Designing a nanobody against adenosylmethionine decarboxylase

Target, adenosylmethionine decarboxylase from Actinomycetota (possibly one domain of it): MRLYAMDAWVRRPAVLTDVGTLRTSMYAAAEAGGATVVGEEFFVFPNGAVTGVLVLAQSHLSIHTWPELSLANVDLLSYGELRGDVVLRVLEERLDVERMNVTCIERAVG

Starting nanobody, numbered sequentially along the chain: EVQLVESGGGVVQPGGSLRLSCVASRIIVGNSRMAWYRQTPGNQRDWLATIYPGDFTVYADSVKGRFTVSRDNAKNTVYLQMNSLRPEDTALYYCRDSLNNYWGQGTLVTVSS

Co-folded model of the target and the binder:
Amino acid sequence: MRLYAMDAWVRRPAVLTDVGTLRTSMYAAAEAGGATVVGEEFFVFPNGAVTGVLVLAQSHLSIHTWPELSLANVDLLSYGELRGDVVLRVLEERLDVERMNVTCIERAVG
Amino acid sequence: EVQLVESGGGVVQPGGSLRLSCVASRIIVGNSRMAWYRQTPGNQRDWLATIYPGDFTVYADSVKGRFTVSRDNAKNTVYLQMNSLRPEDTALYYCRDSLNNYWGQGTLVTVSS
Repeated sequence: MRLYAMDAWVRRPAVLTDVGTLRTSMYAAAEAGGATVVGEEFFVFPNGAVTGVLVLAQSHLSIHTWPELSLANVDLLSYGELRGDVVLRVLEERLDVERMNVTCIERAVG
Repeated sequence: EVQLVESGGGVVQPGGSLRLSCVASRIIVGNSRMAWYRQTPGNQRDWLATIYPGDFTVYADSVKGRFTVSRDNAKNTVYLQMNSLRPEDTALYYCRDSLNNYWGQGTLVTVSS
């Protein structure tokens, strides 16, 4: 099981305060990677920043946006058939990412 | 046992339209995460669209604006309306109950002159 941590700098920070677009982008990324979304929670802060989590079947996908830094921090726990590379690529495309950094950590499954 | 039966595939010219149907048994599509996929020979199944309870829909970029997923709860049926079809849309199309991982047998769509 792998935990992906992506730091993504976006070309147009307006997307980072658009909870509707962020939500739809995360659903599309999760679906494209083969995940099943079973729950969600999104919160919009007074400055427009967004924290969002999708509950995946035995996994998760989360985002924290920093509009003032043009930055999104994304966490993906990936295992089994889930294509973590596909999830991150869909997010990169949909958020119009200019630059990103990805760290991957192995997680125990038992 | 859950069964998903796709129909409505066929041969159509580029720019044409088709509507696929997926009739479900032993599940209630209105309470389910129902998805459409397609597959070409030698490739993995590609996700196209998902409809969630409450009629929230999500599309792959390759079909957004051309394809529409919908459902009729009274008929326990999910639809895929495909417009502006292109030769690259030629594939075997599958309906899926995503959470329970049930797949239909597929319906073939061919887009050619």

All structures and binding outcomes here are computed predictions, and none has been measured.

Design 1. Problem: With the starting nanobody as the reference, what does R33→Q + S98→K do in CDR1 and CDR3? Solution: Predicted affinity increases. Q33 keeps the hydrogen bond that R33 makes to the backbone of target V37. S98 offers only a backbone hydrogen bond to target T36, whereas K98 packs against the target's T36 and E31, forms a salt bridge with E31 and hydrogen-bonds to the A35 backbone. A long, positive side chain plausibly suits this acidic spot, though neither substitution is tested alone. Both enter the reference.

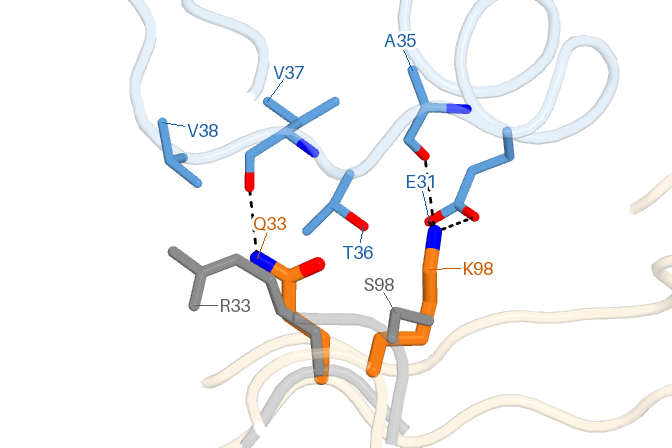
R33→Q + S98→K near target E31, A35, T36 and V37, with old side chains gray, new ones orange and target residues blue. Dashes in these pictures mark polar contacts in a single prediction; the text goes by what most predictions agree on, which may be fewer bonds.

Design 2. Problem: How does V58→L + Y59→G in CDR2 compare with the reference? Solution: It is predicted to bind much more weakly. In the reference, V58 rests against Y27 and A28 on a target helix, and the Y59 backbone hydrogen-bonds to target R94. The variant has no reliable placement, so its contacts are unknown. Leucine may crowd the helix, or glycine may loosen the backbone. Neither is kept.

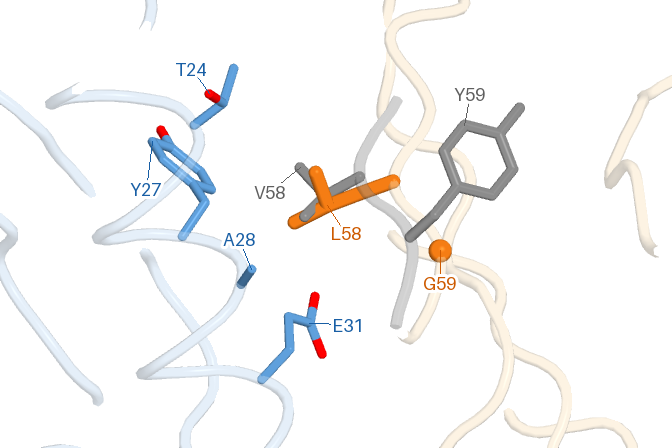
V58→L + Y59→G beside target T24, Y27, A28 and E31.

Design 3. Problem: What follows from Y52→F + F56→R, both in CDR2? Solution: Predicted binding is far weaker. F52 still touches target Y27 but lacks the hydroxyl with which Y52 hydrogen-bonds to target E31. F56 lies against the target's R23 and Y27; R56 gives up R23, packs and hydrogen-bonds with Y27, and forms a salt bridge with target E40. The new polar contacts apparently cannot make up for the losses, and the reference stands.

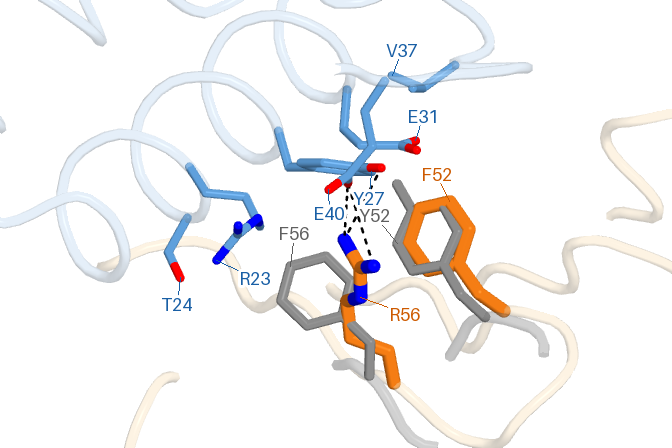
Y52→F + F56→R with target R23, Y27, E31 and E40.

Design 4. Problem: What is the effect of Y59→D alone in CDR2? Solution: This design is expected to be a stronger binder. The hydrogen bond to target R94 persists, since it comes from the backbone of residue 59. Meanwhile, the nanobody's framework residue K64 no longer sits close to the like charge of R94. Aspartate may ease that repulsion by adding negative charge nearby, although it forms no salt bridge with the target. D59 joins the reference.

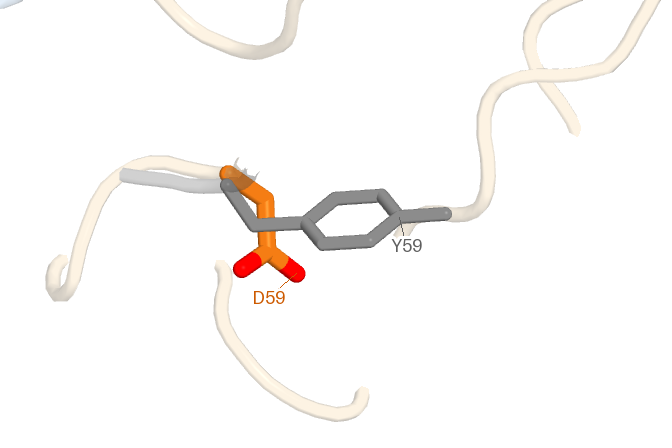
Y59→D, with no target residue close enough to be drawn.

Design 5. Problem: How does T50→E + K98→W, in CDR2 and CDR3, fare? Solution: Predicted affinity decreases sharply. Both original residues engage target E31, T50 through packing and a hydrogen bond, K98 through packing and a salt bridge. The variant cannot be positioned with confidence. Glutamate would probably repel E31, and tryptophan has no charge to pair with it. The reference is unchanged.

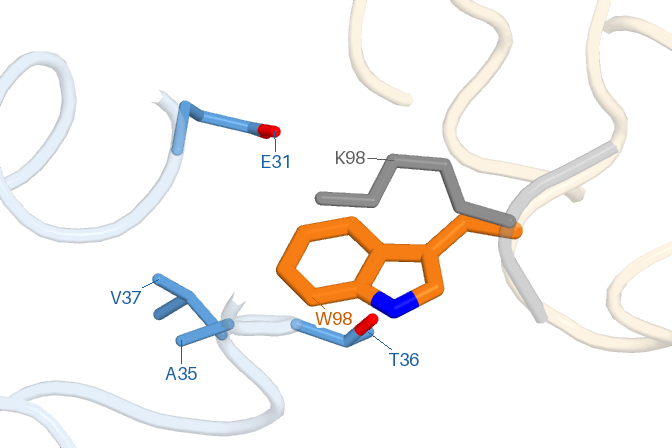
K98→W laid onto the reference's pose, near target E31, A35, T36 and V37.

Design 6. Problem: What happens with Y52→F + F56→N? Solution: The nanobody is predicted to bind far more weakly. F52 again stays on target Y27 and loses the hydrogen bond to target E31. The small, polar N56 makes no lasting contact where F56 covers the target's R23 and Y27. Framework D61 now packs against target R94, which seems little compensation. Both substitutions are dropped.

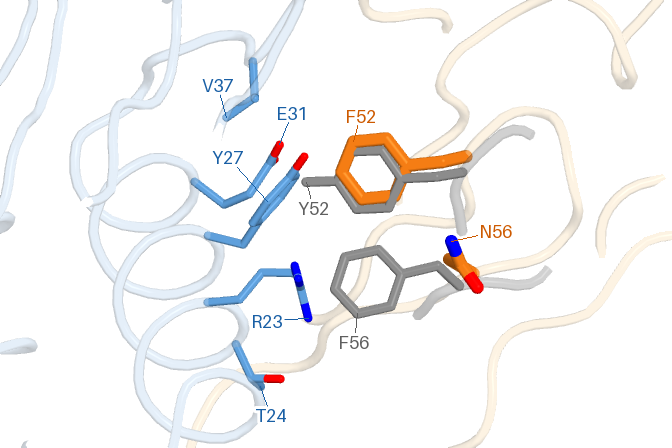
Y52→F + F56→N near target R23, Y27 and E31.

Design 7. Problem: What does the single substitution Y52→D do? Solution: Predicted binding is much weaker, and the cause can be assigned to position 52. Tyrosine sets its ring against target Y27 and its hydroxyl toward target E31. No dependable pose emerges with aspartate, which probably removes both interactions while bringing negative charge near E31. Y52 stays.

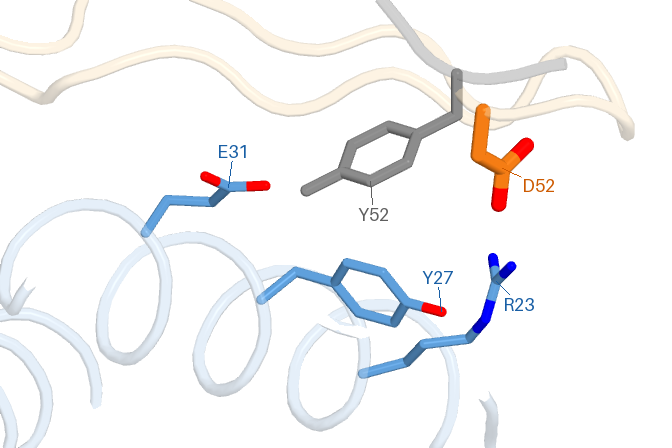
Y52→D beside target R23, Y27 and E31.

Design 8. Problem: How does Q33→N + Y52→F affect the nanobody? Solution: It is expected to be a much weaker binder, and its position on the target is uncertain. Asparagine is shorter than glutamine and may not reach the backbone of target V37. Phenylalanine cannot supply the Y52 hydrogen bond to target E31. Either could be responsible, and neither is carried forward.

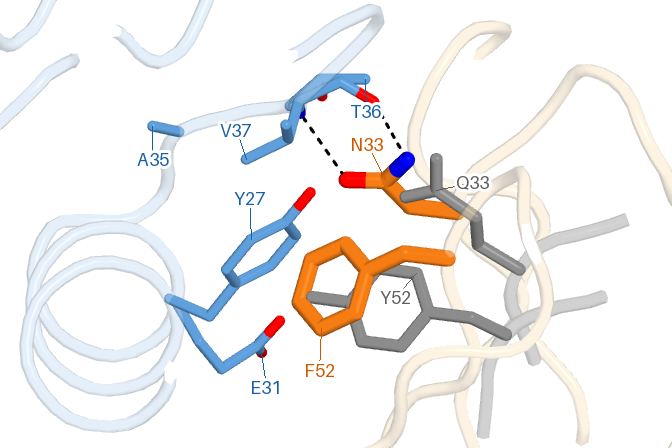
Q33→N + Y52→F with target Y27, E31, T36 and V37.

Design 9. Problem: What results from Q33→L + Y52→V? Solution: Predicted affinity decreases greatly, and no credible complex is modelled. These hydrocarbon side chains cannot reproduce the hydrogen bonds from Q33 to the target's V37 backbone and from Y52 to its E31. Valine also offers less surface to target Y27. Hydrophobicity alone seems insufficient here, and the reference holds.

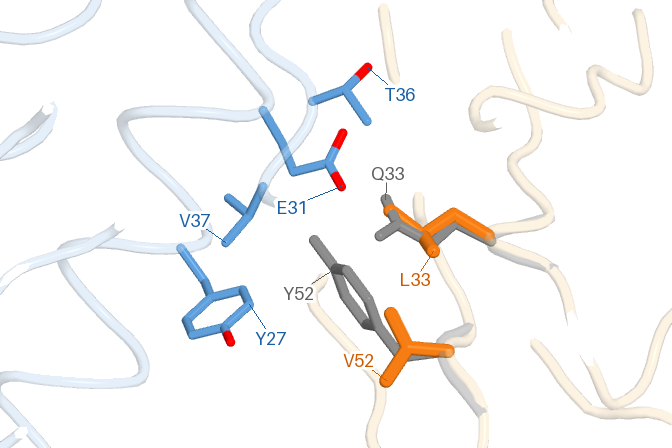
Q33→L + Y52→V laid onto the reference's pose, near target Y27, E31, T36 and V37.

Design 10. Problem: How does V58→M + K98→S compare? Solution: Predicted binding is far weaker, with no trustworthy pose. Serine, the starting residue, cannot form the K98 salt bridge to target E31. Methionine may also be too long for the place where V58 meets target A28. Their shares of the loss cannot be separated, and both are discarded.

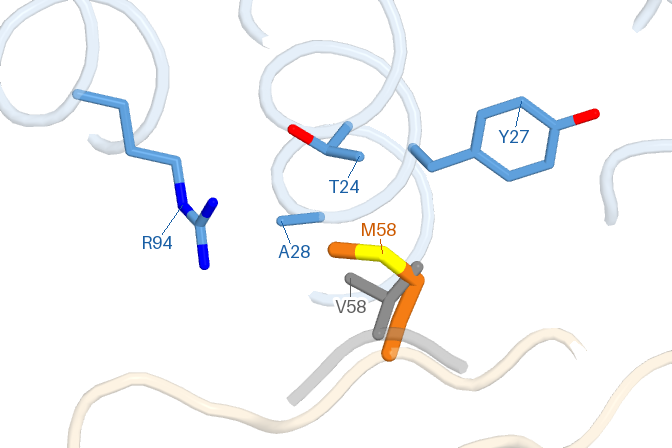
V58→M beside target T24, Y27, A28 and R94.

Design 11. Problem: What comes of F56→M + D59→F? Solution: This design is predicted to bind much more weakly. M56 touches the target's R23 and Y27 just as F56 does, and F59 retains the backbone hydrogen bond to target R94. However, the nanobody's K64 is again close to R94. That repulsion fits design 4, and a flexible methionine may pack less well than a ring, but the contacts hardly explain so large a loss. The reference stands.

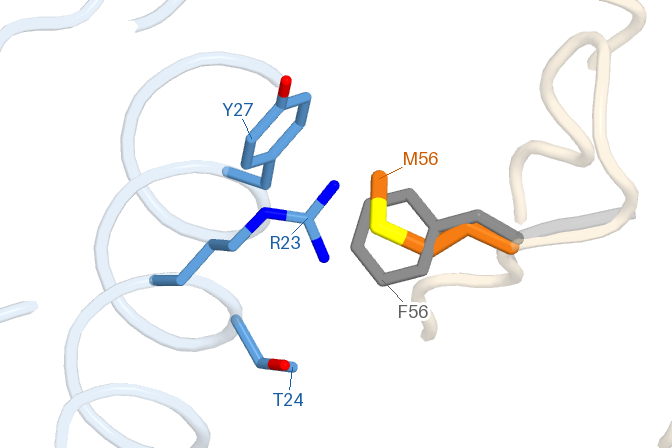
F56→M against target R23, T24 and Y27.

Design 12. Problem: What is the outcome of F56→Y + K98→R? Solution: Predicted affinity decreases steeply, and the placement becomes unreliable. Tyrosine adds only a hydroxyl to the ring lying on the target's R23 and Y27. Arginine keeps the charge but may not fit as lysine does among the target's E31, A35 and T36. The cause is unresolved, but chemical similarity is evidently no guarantee. Neither is kept.

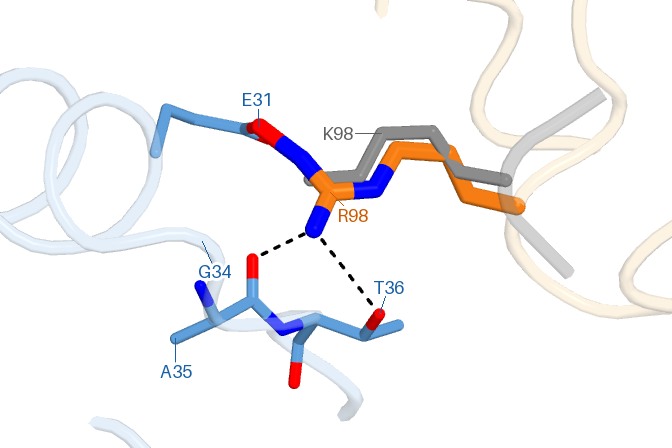
K98→R near target E31, G34, A35 and T36.

Design 13. Problem: How does Y52→T + F56→Y perform? Solution: It is expected to be a far weaker binder, with no convincing pose. Threonine has a hydroxyl but is probably too short to span the target's Y27 and E31 as Y52 does. Y56 also alters the other ring that meets Y27, so it may contribute. The reference is retained.

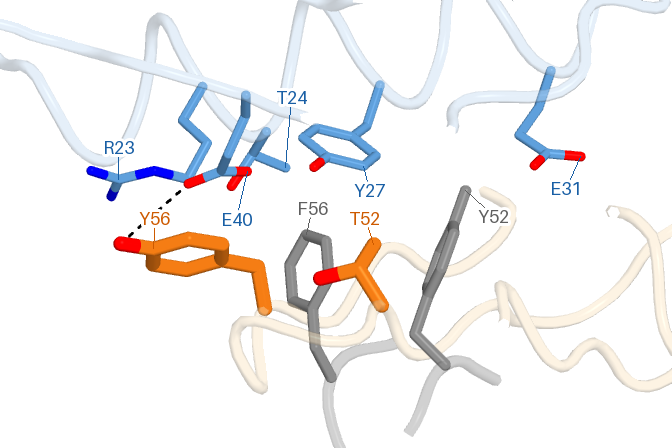
Y52→T + F56→Y with target R23, Y27, E31 and E40.

Design 14. Problem: What does I28→N + G54→K, in CDR1 and CDR2, do? Solution: The nanobody is predicted to bind more tightly. Neither position touches the target consistently before or after, so contacts do not explain the gain. An indirect effect on loop shape or overall charge is possible, and neither substitution can be credited alone. Both enter the reference.

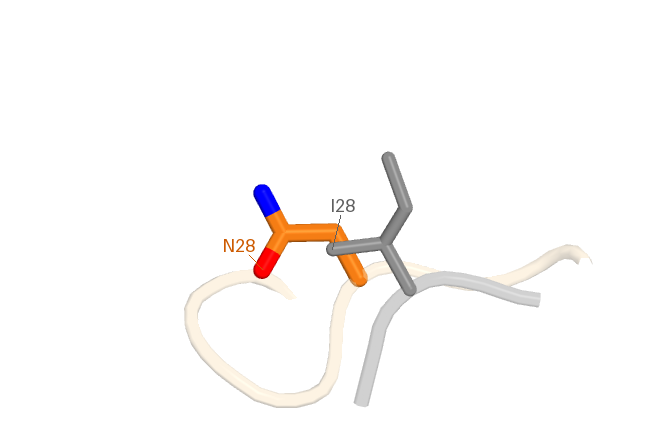
I28→N, with no target residue near enough to be shown.

Design 15. Problem: What follows from F56→W + D59→R? Solution: Predicted binding is weaker. The larger W56 keeps the target's R23 and Y27 and also reaches its T24. R59 preserves the backbone hydrogen bond to target R94, and framework Q44 gains a hydrogen bond to target R83. Extra contacts need not help: swapping a negative charge for a positive one near R94 may outweigh them. Both substitutions are set aside.

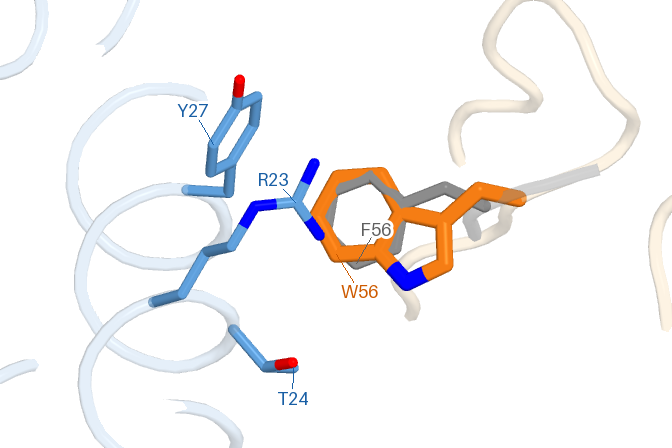
F56→W against target R23, T24 and Y27.

Design 16. Problem: How does T50→I + V58→M fare? Solution: Predicted affinity decreases markedly, and the binding position is undefined. Isoleucine lacks the hydroxyl that T50 offers to target E31. V58 only grazes the target helix in the current reference, yet a longer residue might crowd it, as suggested by designs 2 and 10. The reference stays.

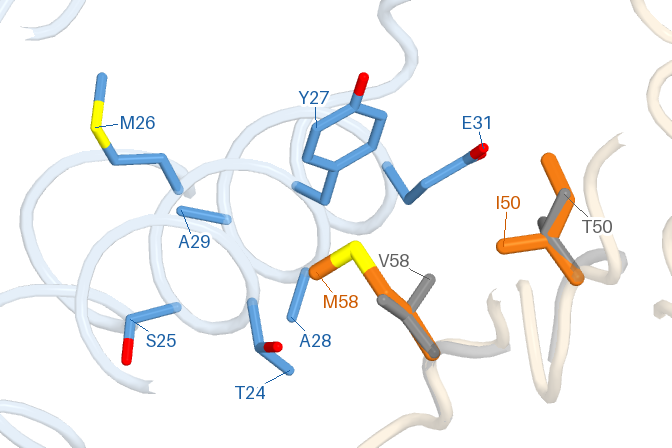
T50→I + V58→M laid onto the reference's pose, near target T24, Y27, A28 and E31.

Design 17. Problem: What happens with Y52→V + F56→Y? Solution: It is predicted to bind far more weakly and cannot be placed reliably. Valine removes the ring that meets target Y27 and the hydroxyl that meets target E31. That loss may suffice, leaving the effect of Y56 unclear. Neither is adopted.

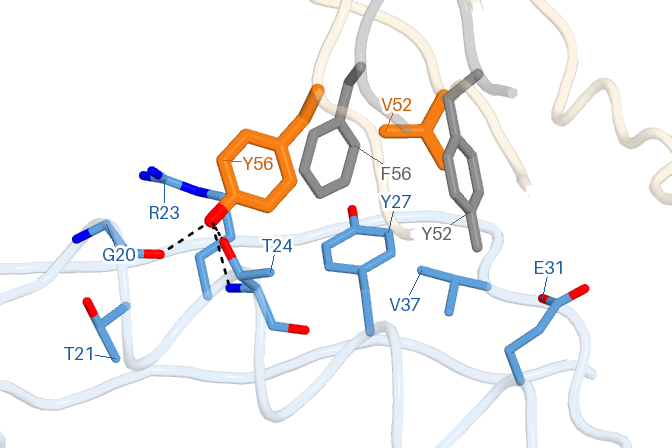
Y52→V + F56→Y beside target R23, T24, Y27 and E31.

Design 18. Problem: What is the effect of D59→N + K98→E? Solution: This is expected to be a much weaker binder, with no dependable pose. Glutamate would turn the K98 salt bridge with target E31 into a likely repulsion. Asparagine could keep the backbone hydrogen bond to target R94 but removes the nearby negative charge. Both are dropped.

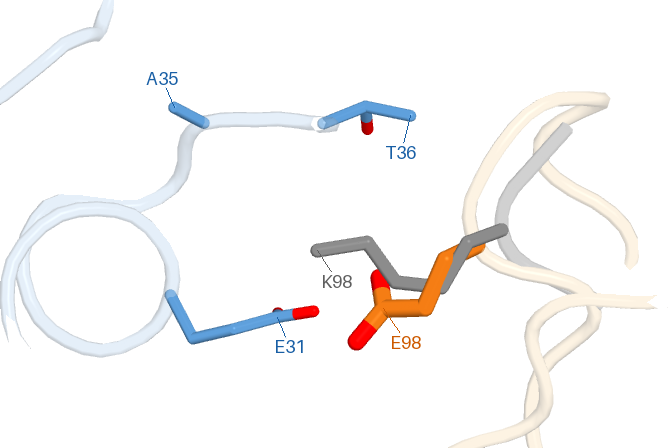
K98→E laid onto the reference's pose, near target E31, A35 and T36.

Design 19. Problem: How does T50→S + F56→Y compare? Solution: Predicted binding is far weaker, and the pose is again uncertain. Serine keeps the hydroxyl but lacks the methyl group that may help T50 pack against target E31. Y56, replacing the phenylalanine on the target's R23 and Y27, accompanies a large predicted loss wherever it appears, though it is never tested alone. The reference is unchanged.

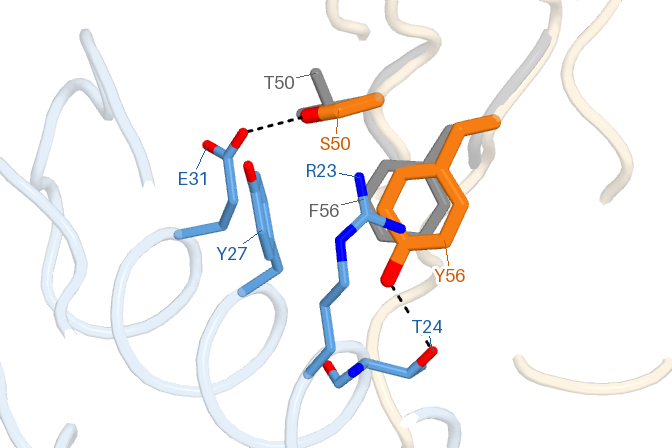
T50→S + F56→Y with target R23, T24, Y27 and E31.

The best overall is design 14, which carries I28→N + R33→Q + G54→K + Y59→D + S98→K. It has a confidently modelled interface and is predicted to bind much more tightly than the starting nanobody.

Final sequence: EVQLVESGGGVVQPGGSLRLSCVASRINVGNSQMAWYRQTPGNQRDWLATIYPKDFTVDADSVKGRFTVSRDNAKNTVYLQMNSLRPEDTALYYCRDKLNNYWGQGTLVTVSS

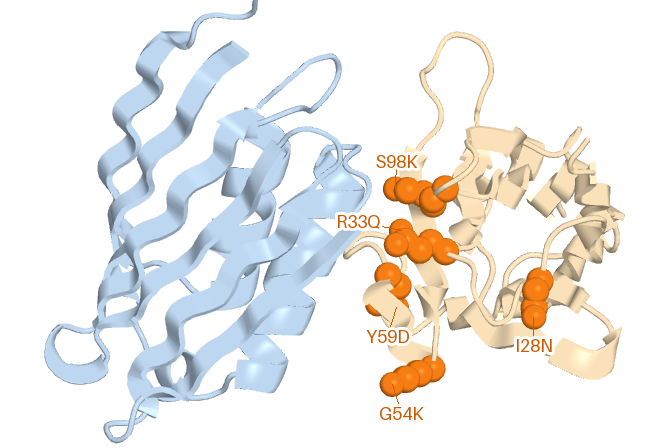
The whole final complex, with the target pale blue, the nanobody pale orange and side chains that differ from the start as orange spheres.

The predictions favor a binder built around the target's Y27 and E31. On the nanobody, that means a small hydroxyl-bearing threonine at 50, a tyrosine at 52 that meets both residues, and a lysine at 98 that pairs with E31 and reaches the target's A35–T36 loop. Phenylalanine at 56 covers target R23 and Y27, while the unchanged framework W47 packs on target A28, E31 and A32. Glutamine at 33 supplies a hydrogen bond to the target's V37 backbone. Near target R94, negative charge is favored, with aspartate at 59 alongside the salt-bridging framework D61.

The predictions argue against acidic residues facing target E31, positive charge at nanobody position 59, larger residues at 58, and replacing Y52 or F56, even with close relatives. Only Y59→D and Y52→D are tested singly, so the other preferences rest on paired substitutions and modelled contacts.